# A minibinder against a bacterial CoA-binding domain-containing protein

## The target surface

The binder covered a patch of the CoA-binding domain-containing protein where loops and helices present prolines, methionines and other nonpolar residues, with charged side chains alongside. All structures and binding effects described here were predicted by computation, not measured.

Target sequence: MKKEEILERFVCTPSRVAVVGASPKEDRPVFRVMNYLAGAGFTLYPVNPGYAGTEIMGRPCAAGLEFLEDEVDVVALFLSAKQQGTVAADLEKLPVRPVVWFQPGAENEELAAELERKGYDVVPSDCLMAAHMNKCR

Starting binder, 75 residues: EDFNPESLDVDVNDDEFEMVKVIVEQYLYYYGVDDYEVYRDGNRLKVYADGDYEFGAYWEDGEFRMRARRLEASQ

The predicted pose of the binder on its target:
């Protein structure tokens, strides 16, 4: 799937997004992005083992992707590359392949290339909030 | 085009400011920059950042792009 189609289907039409690295702390950039996306009509599924069970944006935070109660269209990574070691294995546990989206500062060329070889649709470097503001408003 | 790491200074309008700010803050955060401030001065987004990084920023096809480079410790 080309990035333009990903934008049309999953960004300009608000979608279901797993936010890996979510935080309840308002001074975190992930919180500001989540707040924007929620206001734009996205359905957000916070994922962070350090906040498992904590409500973030009105949903209990999941300990991992395998514990999400719904399928998601996009898995957005708000993690430094060094924190992404289990991401590929966690994605394989899902019944449906989401788009894998690397946020600014979370870029991981090796993981992105691996996921593309496995047949995932990948956005290797973009901001969901910025993409929505720039392309969808 | 590289900016001074102590004062990254980017020309922005009102619509661009929030987009650029959130991108800059994500890079700084995930690169582990502990002491930074991102603020607006008129039509300029400015960044103060402590550290061993040099940041480059540019506009490409209407999209703001940023990268960081670790400075050599002996400089």
């Amino acid at each position: 799937m080309k990035k333009e189609e990903i934008l049309e289907r999953f960004v300009c039409t608000p979608s279901r997004v797993a936010v890996v690295g979510a935080s309840p702390k308002e001074d975190r950039p992930v919180f500001r992005v989540m707040n924007y996306l929620a206001g734009a009509g996205f359905t957000l599924y916070p994922v962070n083992p350090g906040y498992a069970g904590t409500e973030i944006m009105g949903r209990p935070c999941a300990a991992g992707l395998e514990f999400l109660e719904d399928e998601v269209d996009v898995v957005a990574l708000f993690l430094s590359a060094k924190q992404q070691g289990t991401v590929a294995a966690d994605l394989e546990k899902l019944p449906v392949r989401p788009v894998v989206w690397f946020q600014p500062g979370a870029e991981n060329e090796e993981l992105a290339a691996e996921l593309e070889r496995k047949g995932y649709d990948v956005v290797p470097s973009d901001c969901l909030m910025a993409a929505h503001m720039n392309k969808c408003r | 085009e590289d900016f001074n790491p102590e004062s990254l200074d980017v020309d922005v309008n009102d619509d661009e400011f929030e987009m650029v700010k959130v991108i800059v803050e994500q890079y700084l955060y995930y690169y582990g920059v502990d002491d930074y401030e991102v603020y607006r001065d008129g039509n300029r987004l400015k960044v103060y950042a402590d550290g061993d990084y040099e940041f480059g920023a540019y506009w490409e096809d209407g999209e703001f792009r940023m990268r960081a480079r670790r400075l050599e410790a002996s400089q």

The binder's first helix made nearly all the contacts, lying against the target's Arg28 to Arg32 stretch, its Phe78 and Pro104 loops, and its Met129 helix. Each mutant was compared with the reference, the best design up to that point, and substitutions were kept only where stated.

## The first helix and the fifth strand

Applied to the starting binder, Tyr30→His was predicted to be neutral for binding. The tyrosine had hydrogen-bonded to the backbone of target Phe78 and rested against Phe78, Leu79 and Gly105. Histidine kept the bond and traded Phe78 packing for Ser80, so a smaller polar ring apparently did much the same job.

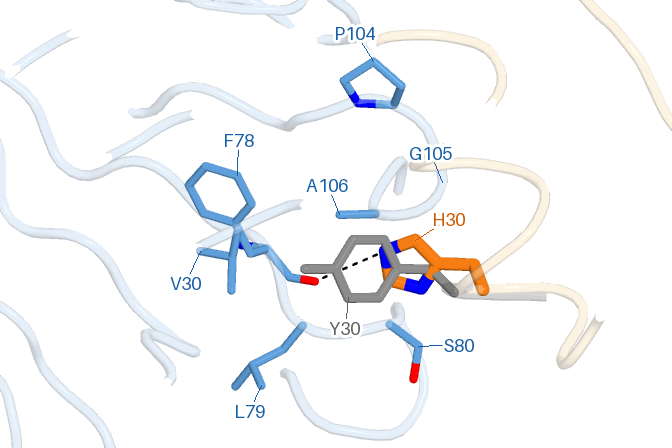
Tyr30→His near target Phe78, Leu79 and Gly105, with the old side chain gray, the new one orange and target residues blue. Only one of the repeated predictions is pictured each time, with dashes for its possible hydrogen bonds; a bond that most other predictions lack is treated as absent in the text.

With Tyr27→Gln, Tyr30→Thr and Glu63→Gly, predicted binding came out weaker than for the reference. Binder Tyr27 had covered target Pro104, Gly105 and Glu107, hydrogen-bonding to the last, while Glu63 on the binder's fifth strand only grazed the target. The mutant could not be placed reliably. Losing both aromatic rings was a plausible cause, though no substitution was isolated.

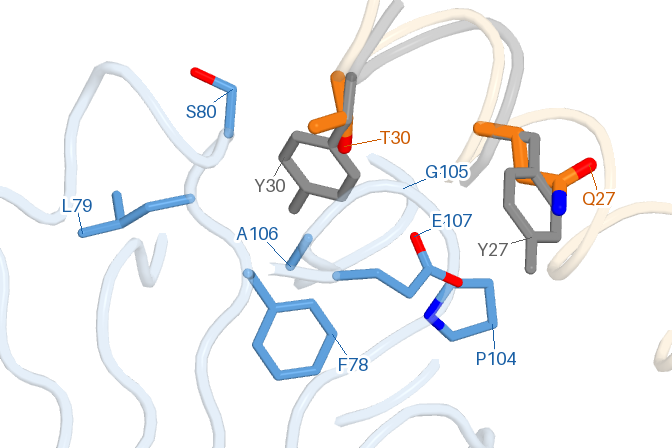
Tyr27→Gln and Tyr30→Thr near target Phe78, Pro104 and Glu107.

Against the target, Gly62→Asn with Arg65→Tyr made for an essentially unchanged binder in the prediction. The loop glycine had only brushed target Asn134, and the fifth-strand arginine had sat near the like charge of target Lys3. Neither replacement held a contact, so any repulsion relieved was probably minor.

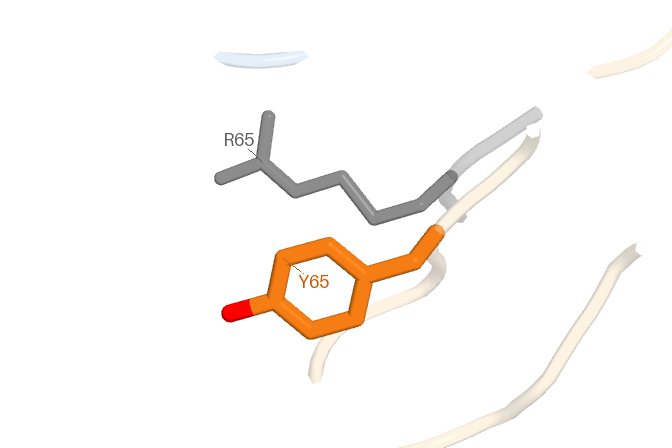
Arg65→Tyr, with the old binder laid onto the new pose and no target residue close enough to draw.

When Gln26→Met was introduced, binding was expected to stay about the same. The glutamine had lain against target Pro29 and Pro104 and hydrogen-bonded to Gln103. Methionine gave up the bond but added packing against target Phe78, Gln103 and Cys127, which may have compensated.

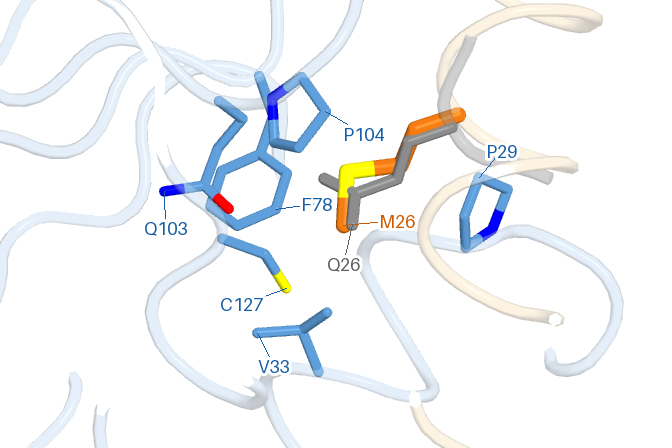
Gln26→Met among target Pro29, Phe78, Gln103, Pro104 and Cys127.

Ile23→Trp was predicted to be detrimental to binding. The isoleucine had fitted against target Pro104 and Ala130, whereas tryptophan touched only Pro104. This site appeared to suit a compact aliphatic side chain better than a bulky ring.

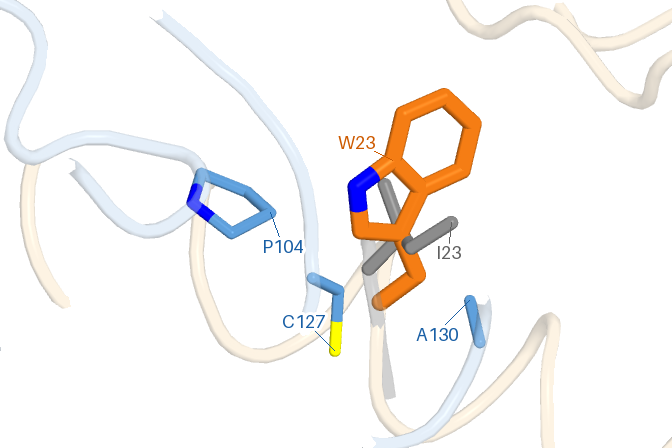
Ile23→Trp beside target Pro104, Cys127 and Ala130.

With Glu18→Trp, Ile23→Tyr and Glu25→Asp, all in the first helix, computed binding came out far weaker. Binder Glu18 had only skimmed target Met129, but Glu25 had formed a salt bridge with target Arg32. No dependable pose emerged, so crowding at position 23 and the shorter reach of aspartate remained possible explanations only.

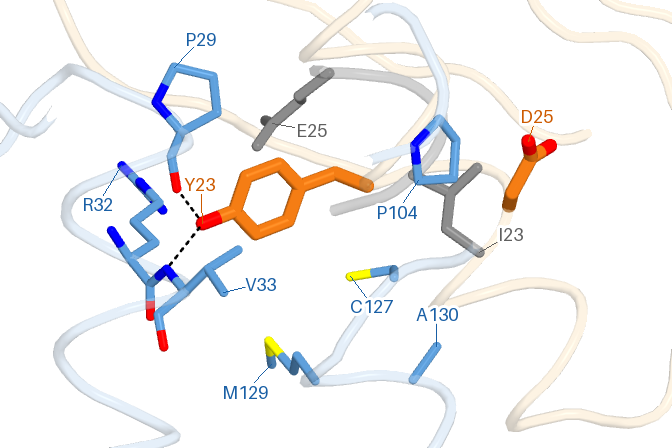
Ile23→Tyr and Glu25→Asp near target Arg32, Pro104 and Ala130.

## The outlying loops and the flanks of the helix

Asp2→Pro with Ser7→Val made for a better predicted binder, which became the reference. Neither position, in the N-terminal loop and first strand respectively, held a target contact before or after. Binder Tyr30 gained packing against target Ser80, but the contacts did not clearly explain the improvement.

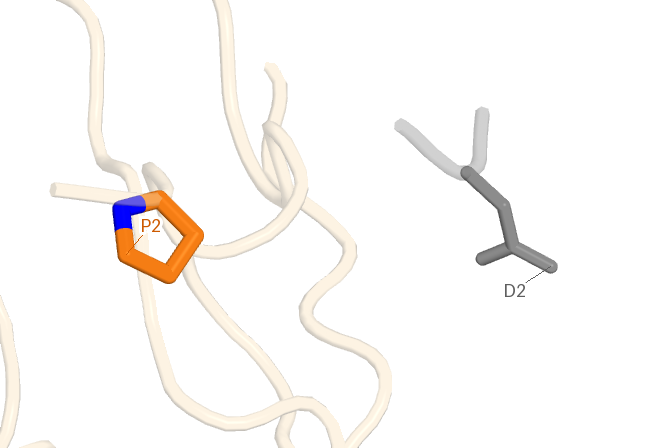
Asp2→Pro, with the old binder overlaid on the new pose and no target residue in range.

With Asp34→Glu introduced, binding was expected to remain about level. This loop position kept its charge and stayed clear of the target. Binder Tyr30 lost its contact with target Ser80, suggesting that this contact mattered little.

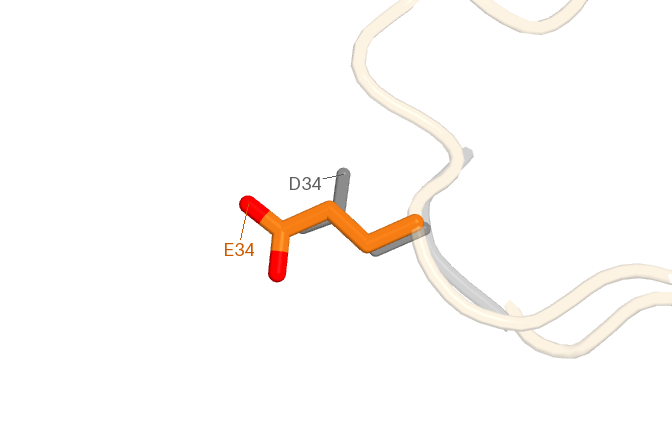
Asp34→Glu, with no target residue near enough to show.

Applied to the reference, Tyr31→Lys was predicted to be beneficial, and it was carried forward. The tyrosine, in the first helix, had scarcely reached target Gly105. Lysine lay against that glycine and formed a salt bridge with target Glu107, so a complementary charge may have helped. Its neighbours changed too: binder Tyr27 left Glu107 and gained a backbone hydrogen bond with target Pro104, while binder Tyr30 lost its bond to target Phe78.

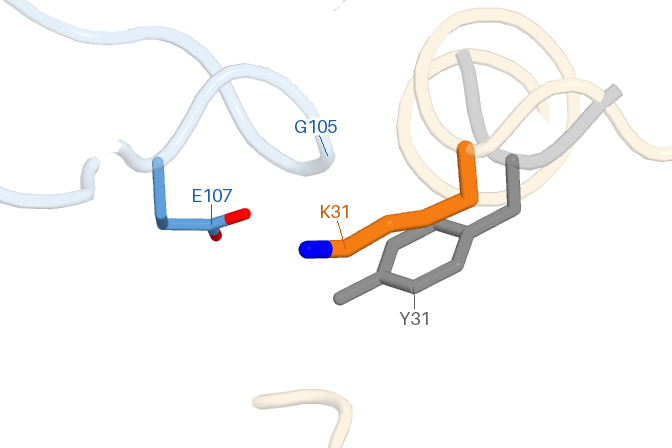
Tyr31→Lys beside target Gly105 and Glu107.

With Val22→Tyr and Ile23→His, modelled binding came out far weaker than for the reference. The valine had touched target Met129; tyrosine also reached Pro29, Arg32 and Val33 and hydrogen-bonded to the Pro29 backbone. Histidine, however, kept only target Pro104, losing Cys127 and Ala130, and the bridge from binder Glu25 to target Arg32 disappeared. These losses plausibly outweighed the added contacts, though neither substitution could be blamed alone.

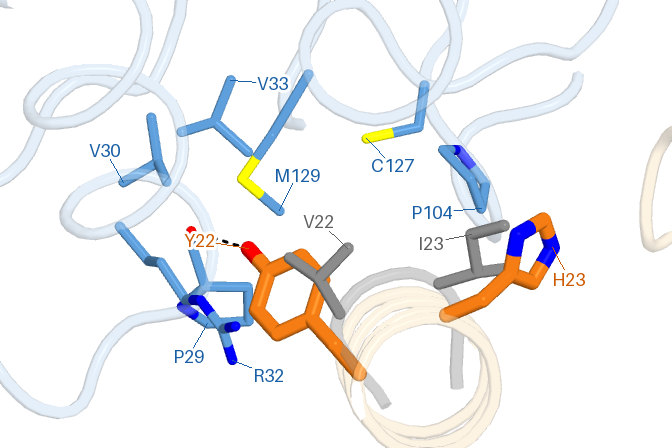
Val22→Tyr and Ile23→His near target Pro29, Arg32, Pro104 and Met129.

Asn4→Asp made for a worse binder in the prediction. Neither residue at this loop position engaged the target. The backbone bond between binder Tyr27 and target Pro104 was lost, but the contacts offered no direct explanation.

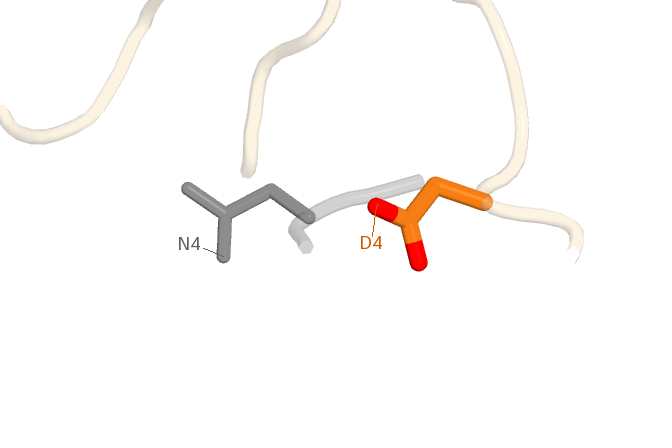
Asn4→Asp, with the old binder superposed on the new pose and no target residue close by.

When Glu25→Met was introduced, binding was expected to weaken. Methionine lay against target Pro29 and Arg32 but could not reproduce glutamate's salt bridge to that arginine. Charge pairing seemed to be worth more here than nonpolar contact.

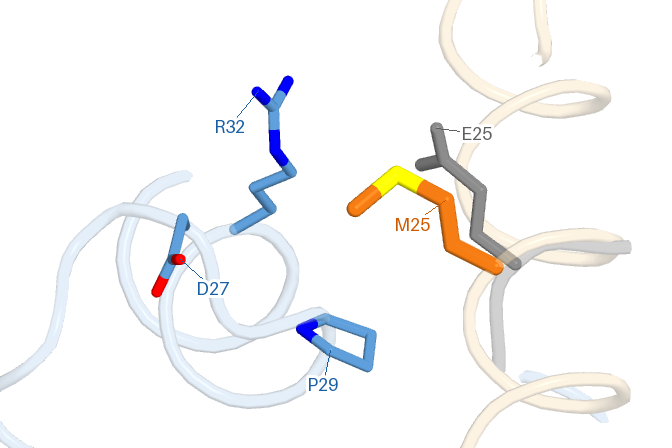
Glu25→Met near target Asp27, Pro29 and Arg32.

Gly51→Ser was predicted to be beneficial for binding and joined the reference. This loop position had no lasting target contact in either form, leaving the gain unexplained. The improvement came despite the loss of binder Lys31's bridge to target Glu107 and binder Tyr27's backbone bond to target Pro104, so neither appeared essential.

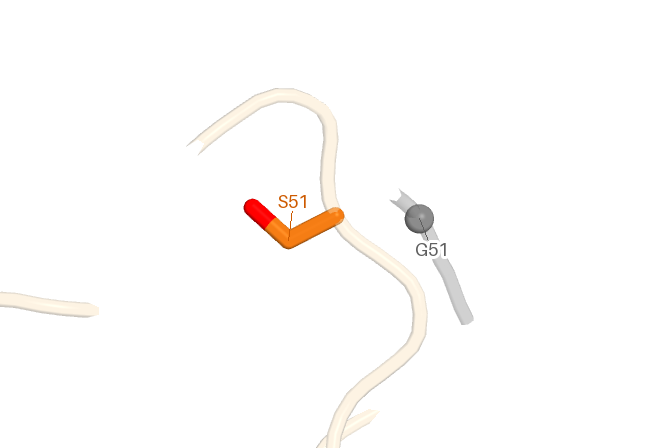
Gly51→Ser, with no target residue within drawing distance.

## The middle of the helix and the binder's periphery

With Ile23→Tyr, Gln26→Ile and Glu63→Ile, computed binding came out weaker. Binder Tyr23 retained target Pro104 but lost Cys127 and Ala130. Binder Ile26 reached Cys127 but could not hydrogen-bond to target Gln103, and position 63 gave up a salt bridge it had by then formed with target Lys135. Any of these losses could have contributed, although the first echoed the tryptophan mutant.

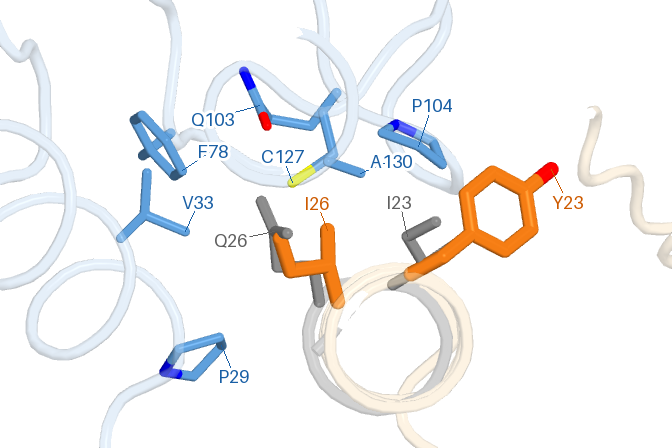
Ile23→Tyr and Gln26→Ile among target Gln103, Pro104, Cys127 and Ala130.

Against the target, Gln26→His with Tyr30→Phe made for a far worse predicted binder. Histidine touched target Pro29 and Cys127 but lost the Gln103 hydrogen bond and the Pro104 packing. Phenylalanine kept the tyrosine's partners and added target Gln103 and Ala106. Since methionine had been tolerated at position 26 without the hydrogen bond, a poorly fitting histidine or the missing hydroxyl at position 30 may have mattered more; the two were not separated.

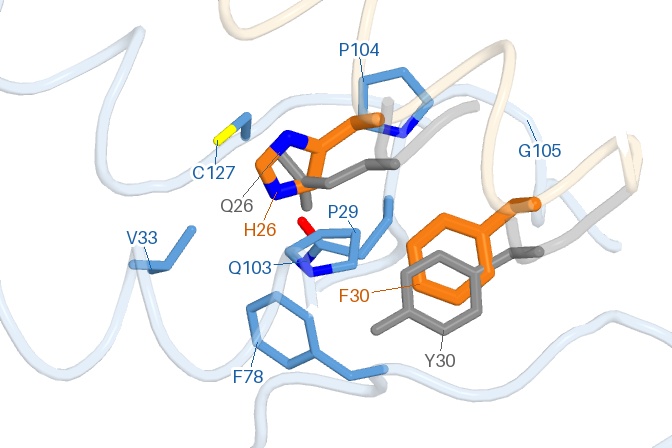
Gln26→His and Tyr30→Phe near target Pro29, Phe78, Gln103 and Pro104.

When Glu1→Gly, Asp11→Glu and Asp34→Glu were introduced, binding was expected to improve, and all three were kept. None of these positions, two in loops and one in the first strand, held a target contact before or after, so the interface did not account for the gain. Asp34→Glu alone had been neutral in an earlier reference, but its share here was unknown.

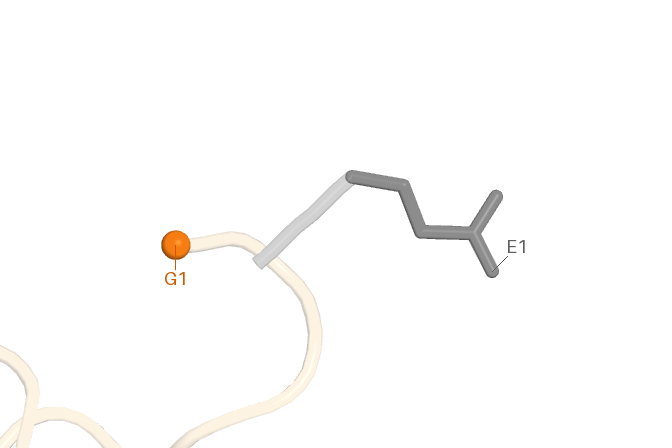
Glu1→Gly, with the old binder laid over the new pose and no target residue near enough to draw.

## The whole interface

The best design combined Glu1→Gly, Asp2→Pro, Ser7→Val, Asp11→Glu, Tyr31→Lys, Asp34→Glu and Gly51→Ser. It was predicted to bind far better than the starting binder, with a confidently modelled interface. Of the new residues, only Lys31 steadily touched the target.

Final binder: GPFNPEVLDVEVNDDEFEMVKVIVEQYLYYKGVEDYEVYRDGNRLKVYADSDYEFGAYWEDGEFRMRARRLEASQ

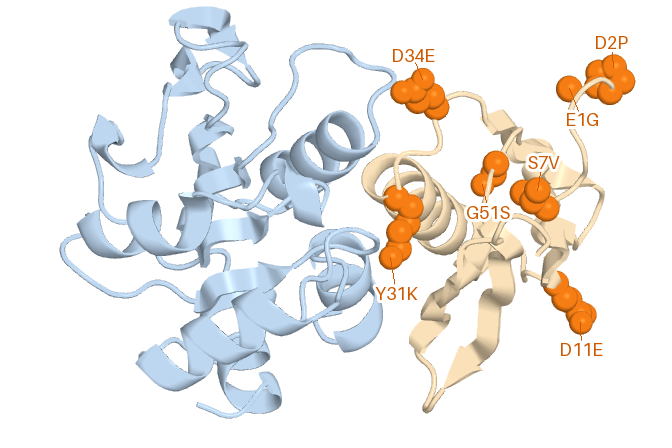
The final complex, with the target pale blue, the binder pale orange and side chains that differ from the start as orange spheres.

The predictions favored a helix with isoleucine at position 23 against target Pro104, Cys127 and Ala130, and glutamate at 25 paired with target Arg32. Binder position 26 accepted flexible, unbranched glutamine or methionine, position 30 accepted the polar rings of tyrosine or histidine, and lysine was preferred to tyrosine at 31. Binder Met19 and Val22 covered the target's Met129 helix, Tyr27 its Pro104 loop and Tyr29 its Arg28 and Pro29, although none of these four was varied alone.

The predictions disfavored every mutant with a ring at position 23 or without glutamate at 25, as well as the mutant that lacked both Tyr27 and Tyr30, the pairing of His26 with Phe30, and aspartate at position 4. Overall, they favored preserving the central contacts of the helix while varying its edge and positions away from the target.